Scientist: How does a nanobody grip a site where charged side chains sit beside greasy ones, and a loop leaves backbone groups in need of partners? The target is a putative replication termination protein from Jenstvirus jenst, possibly just one domain of it.

Target: MMKRNNRERNFLTKQRAFLKVYLITKIKKGRSYGLQLARELADEFIRDGFVPTSAEVYRSLDELVEQGIVSRHTQLQEGTEKKPIIIYKISDLHRADSYLQLVQQDLKRSQRLIEKALKDNFHK

Starting nanobody: QVQLVESGGGLVQAGGSLRLSCAASGFIDGVLLRAWYRQAPGKEREWVAAIFDDDDSTKYADSVKGRFTISRDNAKNTVYLQMNSLKPEDTAVYYCYVSGYRDYWGQGTQVTVSA

Predicted starting complex, target first:
Amino acid sequence: MMKRNNRERNFLTKQRAFLKVYLITKIKKGRSYGLQLARELADEFIRDGFVPTSAEVYRSLDELVEQGIVSRHTQLQEGTEKKPIIIYKISDLHRADSYLQLVQQDLKRSQRLIEKALKDNFHK
Amino acid sequence: QVQLVESGGGLVQAGGSLRLSCAASGFIDGVLLRAWYRQAPGKEREWVAAIFDDDDSTKYADSVKGRFTISRDNAKNTVYLQMNSLKPEDTAVYYCYVSGYRDYWGQGTQVTVSA
Repeated sequence: MMKRNNRERNFLTKQRAFLKVYLITKIKKGRSYGLQLARELADEFIRDGFVPTSAEVYRSLDELVEQGIVSRHTQLQEGTEKKPIIIYKISDLHRADSYLQLVQQDLKRSQRLIEKALKDNFHK
Repeated sequence: QVQLVESGGGLVQAGGSLRLSCAASGFIDGVLLRAWYRQAPGKEREWVAAIFDDDDSTKYADSVKGRFTISRDNAKNTVYLQMNSLKPEDTAVYYCYVSGYRDYWGQGTQVTVSA
């Protein structure tokens, strides 16, 4: 069984913040299901060999709820005896936009550091 | 404790066909998708194909579209890759991948396509 060691590959990673940017953007556009969000992230990144697990997606959603950016709702499906479903919505658009701005700054700094490392130590 | 076991690899002449299988040894929680990746010697692992568990929709890398077909048998907990019109550049170790609550990788099976 191949075991992935994220600690060895976490240099300059903002994986949780990276996922949160995509999650906030998709929820703002009306995506509300955790499974739908996970599916769309997989579609976005499967070609790059980066498919976030559903645990990583839900953990990121939990953090957005704790930050007051997203709210979680439990909703019974009408006309069925199926399990309640979990719906996510933006709870504070100002907090969402402020968080996106901060992560943008962090992503730009990380990009500069990665570009510097590649330029200084590798020739392509 | 869940294991993914690939089978069906081997040596085949260009233009030939192989069918890869990947069986999961037990229940995998929250499966989103099943996929095949491949890695040729000295190259990065690359994605080949995926099938989504909720609707059986499929996606393929451009290099294999029209030649490879991913499918699954839910009752056998198995995903397949039918590989037709094989080319020498398809030579690689093929890995089964399942993304669910956690992700799982198989050990890989060698496919060698001779000219």

Colleague: Initially, the binder's CDR1 and CDR2 meet the target helix carrying R39, D43 and I46, while CDR3 follows the target's V51 to A55. Numbering is sequential along each chain, not an antibody scheme. All structures and binding changes here are computational predictions, not observations.

Scientist: What does F52R/Y101I do to the binder?

Colleague: Predicted binding is essentially unchanged. In CDR2, F52 rests against target R39 and D43. Arginine forms a salt bridge with D43 but brings positive charge near R39, which loses its links to binder L32, D55 and S57. Gains and losses may cancel. In CDR3, I101 still hydrogen bonds through its backbone, so the starting sequence remains the parent.

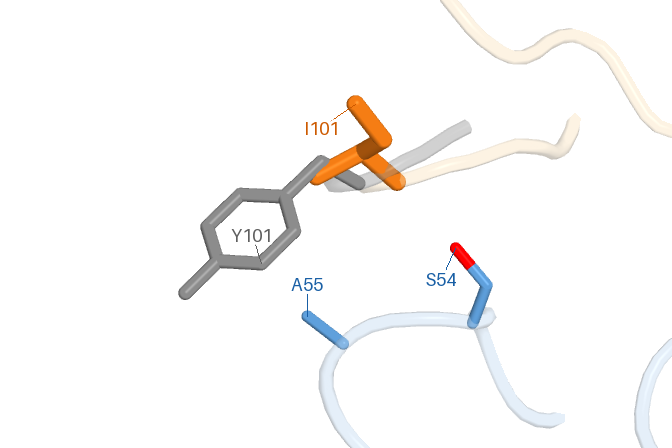
Y101I beside target S54 and A55, with the old side chain gray, the new one orange and target residues blue. Dashes in these pictures mark polar contacts in a single prediction; some don't hold up in repeat predictions, and the text doesn't count them.

Scientist: And F52V/S57P/S99Y/D103E?

Colleague: This variant is expected to be a much weaker binder. No reliable bound arrangement emerges, so any explanation is inference. Valine offers less surface than F52, and proline lacks the hydroxyl with which S57 can bond to target R39. The two CDR3 swaps could also contribute.

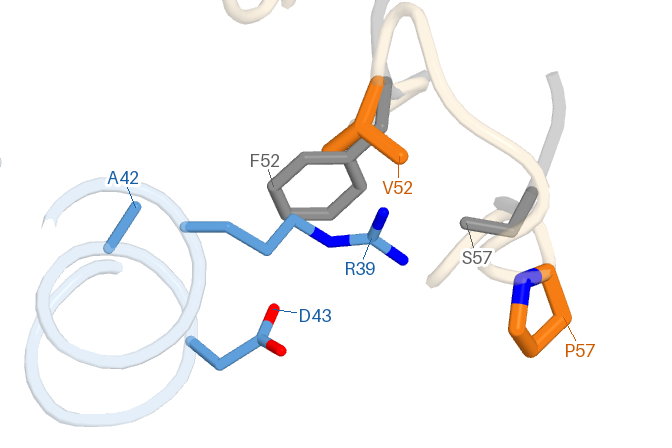
F52V and S57P, overlaid on the parent's pose, near target R39, A42 and D43.

Scientist: What about L33Q/F52L?

Colleague: Predicted binding is sharply reduced, again without a trustworthy placement. In the parent sequence, CDR1's L33 leans on target I46. Making that contact polar while removing the ring at 52 plausibly weakens the nonpolar grip on the helix.

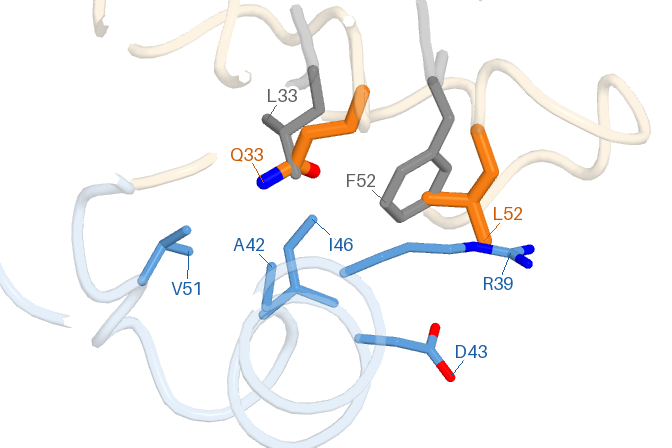
L33Q and F52L with target R39, A42, D43, I46 and V51.

Scientist: How does A50G/Y97R fare?

Colleague: Predicted binding stays about level. Binder position 50 only grazes target I46 either way. At the base of CDR3, Y97's packing against target V51 gives way to an arginine hydrogen bond with that residue's backbone. A few contacts appear elsewhere, including a salt bridge from binder D62 to target R47, but neither swap is kept.

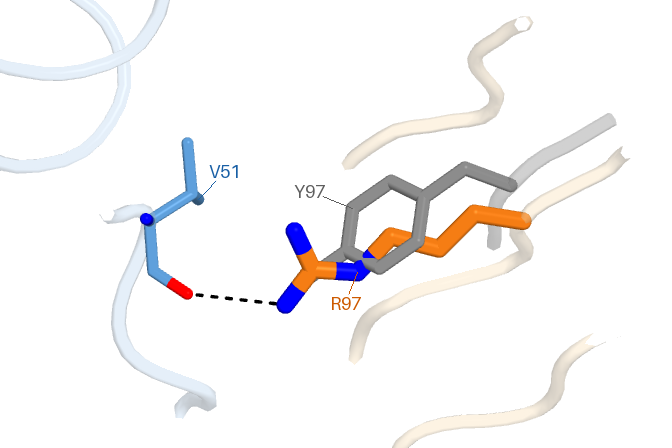
Y97R next to target V51.

Scientist: What happens with S99N/D103Q in CDR3?

Colleague: The pair is predicted to improve binding. S99 merely brushes the target loop, whereas the longer asparagine packs against V51 and hydrogen bonds to its backbone. Q103 lies against target T53 as the aspartate does, without the charge. The new contacts point to position 99, though neither swap appears alone. Both enter the parent sequence.

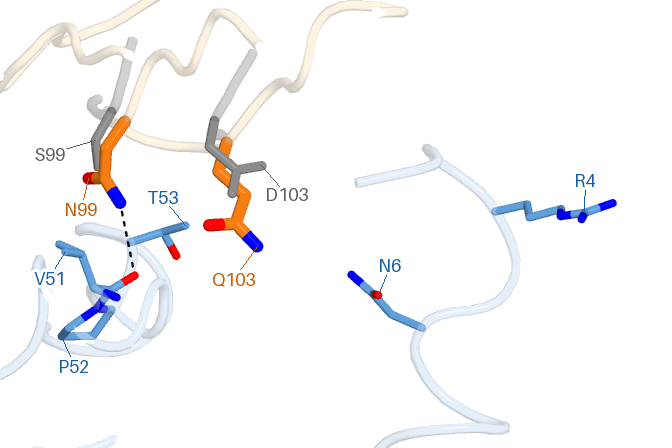
S99N and D103Q among target R4, N6, V51, P52 and T53.

Scientist: From that parent, what does N99A/G100M give?

Colleague: It is expected to be a weaker binder. Alanine cannot make asparagine's side-chain hydrogen bond and hardly reaches target V51. M100 preserves the backbone bond to target S54 but adds no contact to compensate.

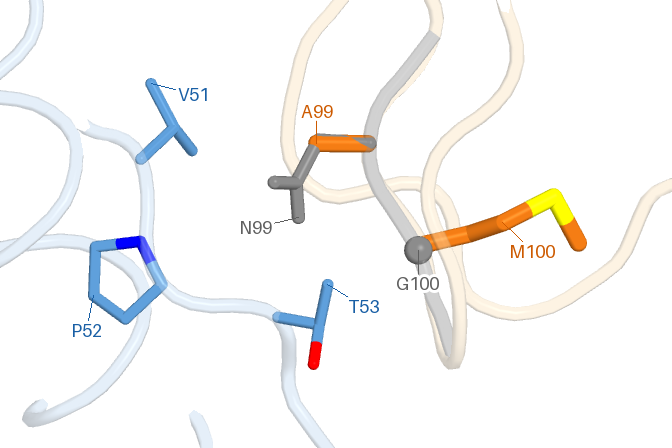
G100M and N99A along target V51, P52 and T53.

Scientist: And G100I/Y101Q?

Colleague: These swaps are predicted to impair binding severely. The binder shifts, position 100 loses its backbone bond to target S54, and Y101's packing on target A55 disappears. Q103 also trades its contact with target T53 for a bond to the V51 backbone. A bulky, branched residue may fit poorly where the two backbones meet, although losing the tyrosine could matter too.

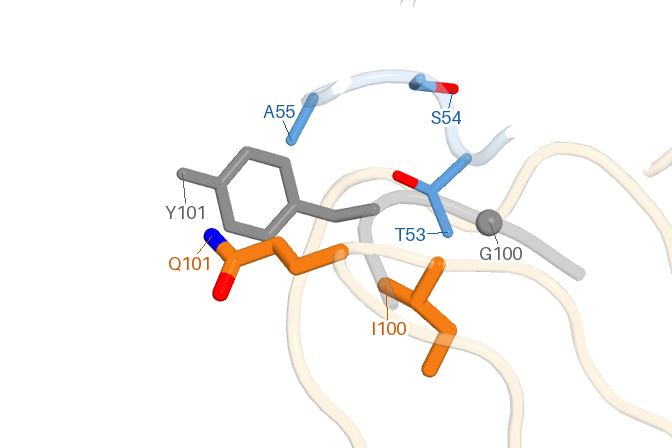
Y101Q and G100I facing target T53, S54 and A55.

Scientist: What about G100A/R102S?

Colleague: Predicted binding is effectively unchanged, so the parent sequence stays. A100 keeps the backbone pairing with target S54 and adds another backbone-mediated bond to it, suggesting that a methyl group fits. Binder position 102 scarcely meets target T53 with either side chain.

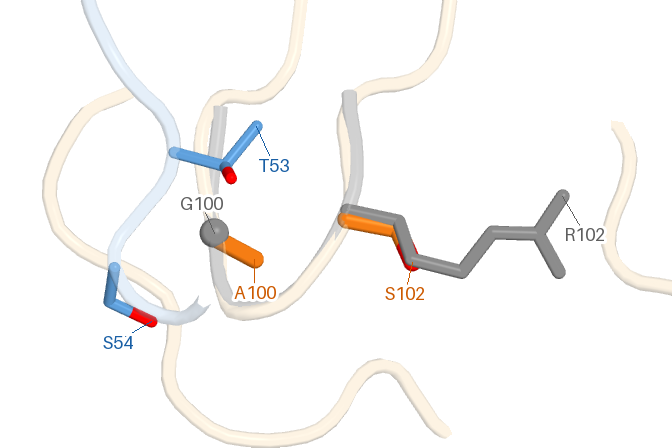
G100A and R102S near target T53 and S54.

Scientist: How does N99T/G100D compare?

Colleague: Predicted binding is greatly reduced. Threonine gives up both the packing and the hydrogen bond at target V51. D100 still bonds to target S54, so the contacts don't fully explain the size of the drop. Placing a charge against the target backbone may be costly.

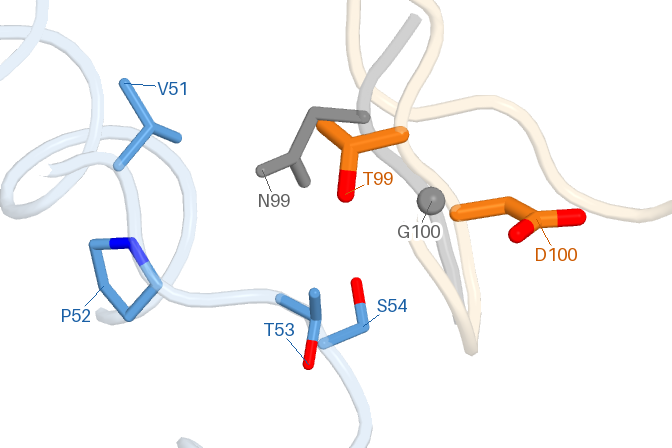
N99T and G100D beside target V51, P52, T53 and S54.

Scientist: What does D54W/Y97K do?

Colleague: It is predicted to impair binding. CDR2's D54 forms a salt bridge with target R39. Tryptophan packs on R39 and D43 instead, and binder F52, D55 and S57 all lose their hold on R39. Extra packing elsewhere apparently cannot repay that dismantled network. Binder position 97 stays marginal to target V51.

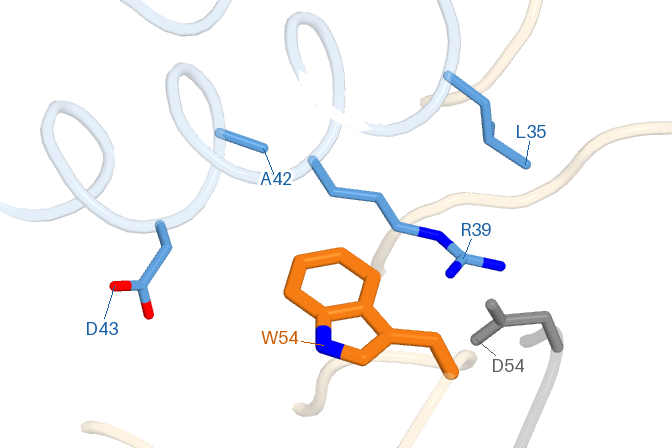
D54W with target L35, R39, A42 and D43.

Scientist: And L33F/D55E/Y101Q/Q103T?

Colleague: That variant is expected to be a weaker binder. F33 reaches more of the target's nonpolar patch, touching A42 and V51 as well as I46. But E55, despite keeping the charge, loses the salt bridge to target R39. Q101 and T103 only skim the target's T53 region, and N99 stops packing on V51. Those losses could mask any benefit from phenylalanine.

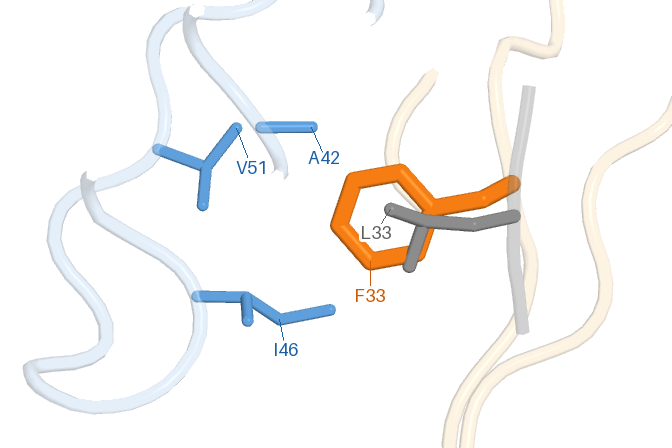
L33F against target A42, I46 and V51.

Scientist: What comes of L32Y/F52L/D55F/N99S?

Colleague: Predicted binding is drastically reduced, and no dependable complex emerges. In the parent sequence, L32, F52 and D55 all touch target R39, while N99 holds target V51. Disturbing both areas at once may be too much, but no single swap can be blamed.

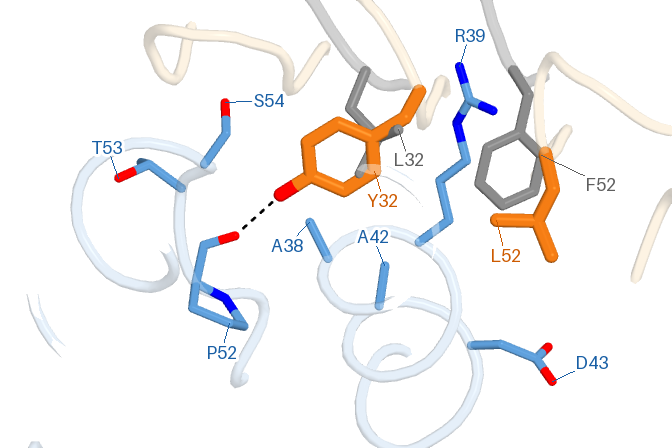
L32Y and F52L with target A38, R39, A42, D43 and P52 to S54.

Scientist: How about G30D/L32I/R34Y/G100A?

Colleague: Predicted binding is improved, and all four swaps join the parent sequence. In CDR1, I32 retains leucine's packing on target A38 and R39 and also reaches S54. D30 comes within grazing distance of target L35, S54 and Y58, where glycine has no steady contact, while position 34 has none before or after. A100 keeps its backbone bond. Binder D62 gains a salt bridge to target R47, and N99's hydrogen bond moves from the V51 backbone to that of P52. The credit cannot be divided.

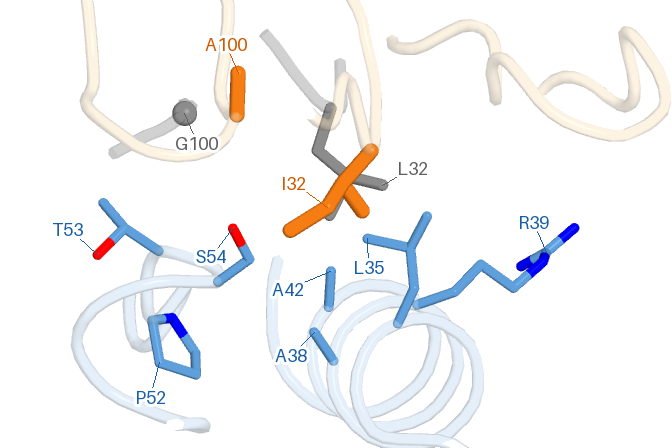
L32I and G100A near target L35, A38, R39, A42 and P52 to S54.

Scientist: What does D30E/N99L do on that background?

Colleague: It is expected to be a stronger binder, and becomes the parent sequence. One methylene longer than aspartate, E30 hydrogen bonds to target S54 and Y58 and packs against Y58, as Y101 now does too. I32 lets go of S54. L99 gives up the bond to target P52 but still packs on V51 and T53, suggesting that filling this space may matter more than hydrogen bonding there.

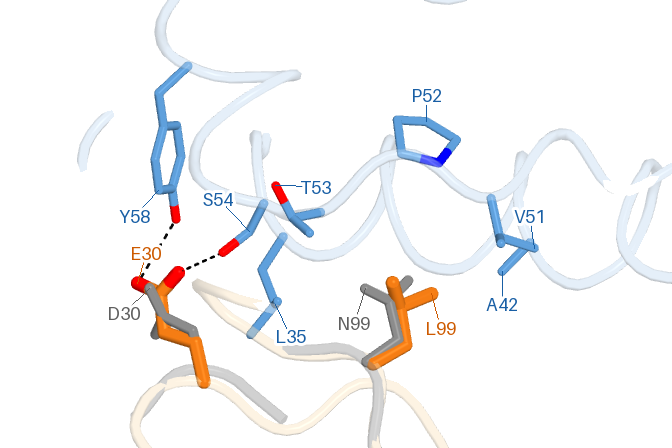
N99L and D30E with target L35, A42, V51 to S54 and Y58.

Scientist: And L33Y/F52R?

Colleague: Predicted binding is reduced. Y33 leaves target I46 to pack on A42 and D43 and hydrogen bond to D43. R52 again forms a salt bridge with D43 while crowding the like-charged R39, which loses binder D55 and S57. The earlier F52R variant breaks those same links without a net penalty, so leaving I46 may be what tips the balance.

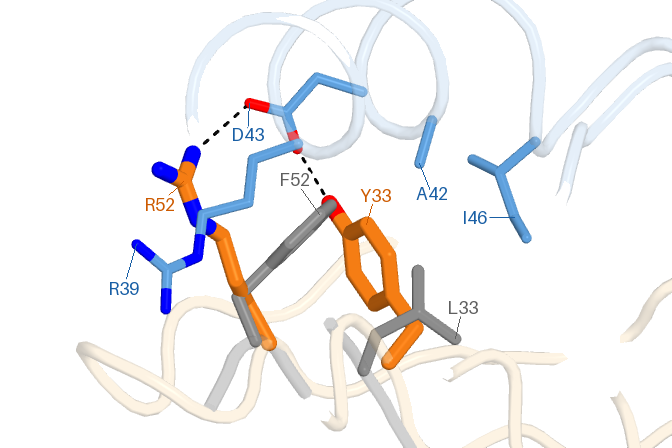
F52R and L33Y around target R39, A42, D43 and I46.

Scientist: What about I32M/F52Y?

Colleague: The pair is predicted to impair binding heavily. M32 keeps target A38 and reaches T53 but abandons L35 and R39. Y52 hydrogen bonds to target D43 yet loses the packing on A42 and D43. Farther away, binder E30 releases target Y58, and framework E44 loses its salt bridge to target R9. These modest chemical changes seem to unsettle the wider fit.

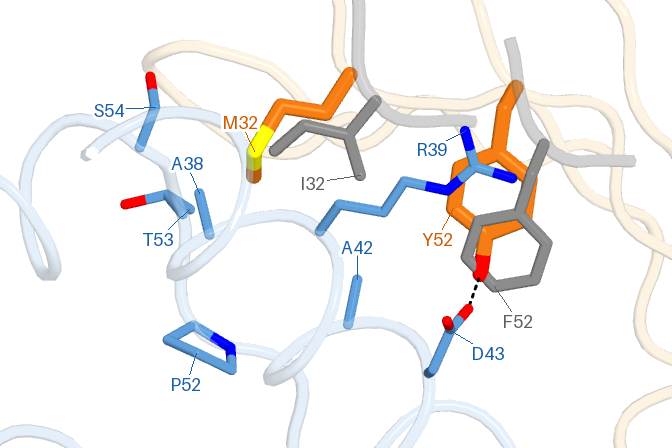
I32M and F52Y beside target A38, R39, A42, D43 and P52 to S54.

Scientist: Which design comes out best overall?

Colleague: The one produced by D30E/N99L. Relative to the start it carries G30E/L32I/R34Y/S99L/G100A/D103Q, and it is expected to be a much stronger binder, with a confidently modelled interface.

Final nanobody: QVQLVESGGGLVQAGGSLRLSCAASGFIDEVILYAWYRQAPGKEREWVAAIFDDDDSTKYADSVKGRFTISRDNAKNTVYLQMNSLKPEDTAVYYCYVLAYRQYWGQGTQVTVSA

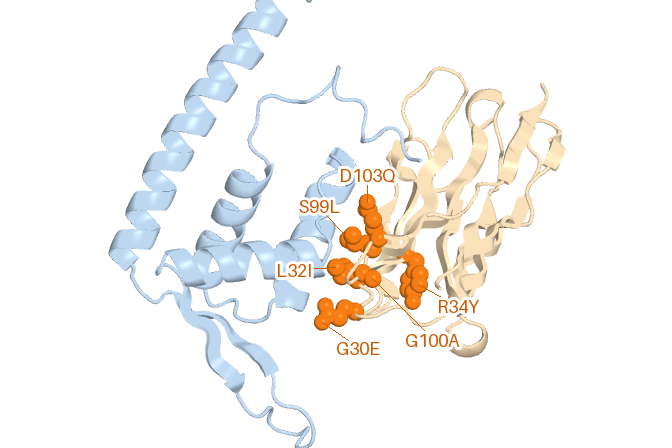
The whole final complex, with the target pale blue, the binder pale orange and side chains that differ from the start as orange spheres.

Scientist: So what does this target want from a binder?

Colleague: On the helix, the predictions favor nonpolar packing ringed by complementary charges. Binder I32 covers target L35, A38 and R39, F52 lies over R39, A42 and D43, and L33 and framework W47 meet I46. Around them, binder D54, D55 and S57 hold target R39, K59 pairs with D43, D62 with R47, and E44 with R9.

Along the target's loop and the helix after it, they favor a side chain at binder position 99 long enough to pack on V51, such as leucine or asparagine, and glycine or alanine at 100, where the backbone pairs with S54. Binder Y101 packs on target A55 and Y58, Q103 meets T53, and a glutamate at 30 reaches S54 and Y58.

They disfavor variants with a short residue at 99, bulk or charge at 100, polar groups at 33, glutamine at 101, or replacements for the aspartates facing R39. No variant lacking F52 improves predicted binding. Because every swap comes with others, these preferences are inferences from combinations.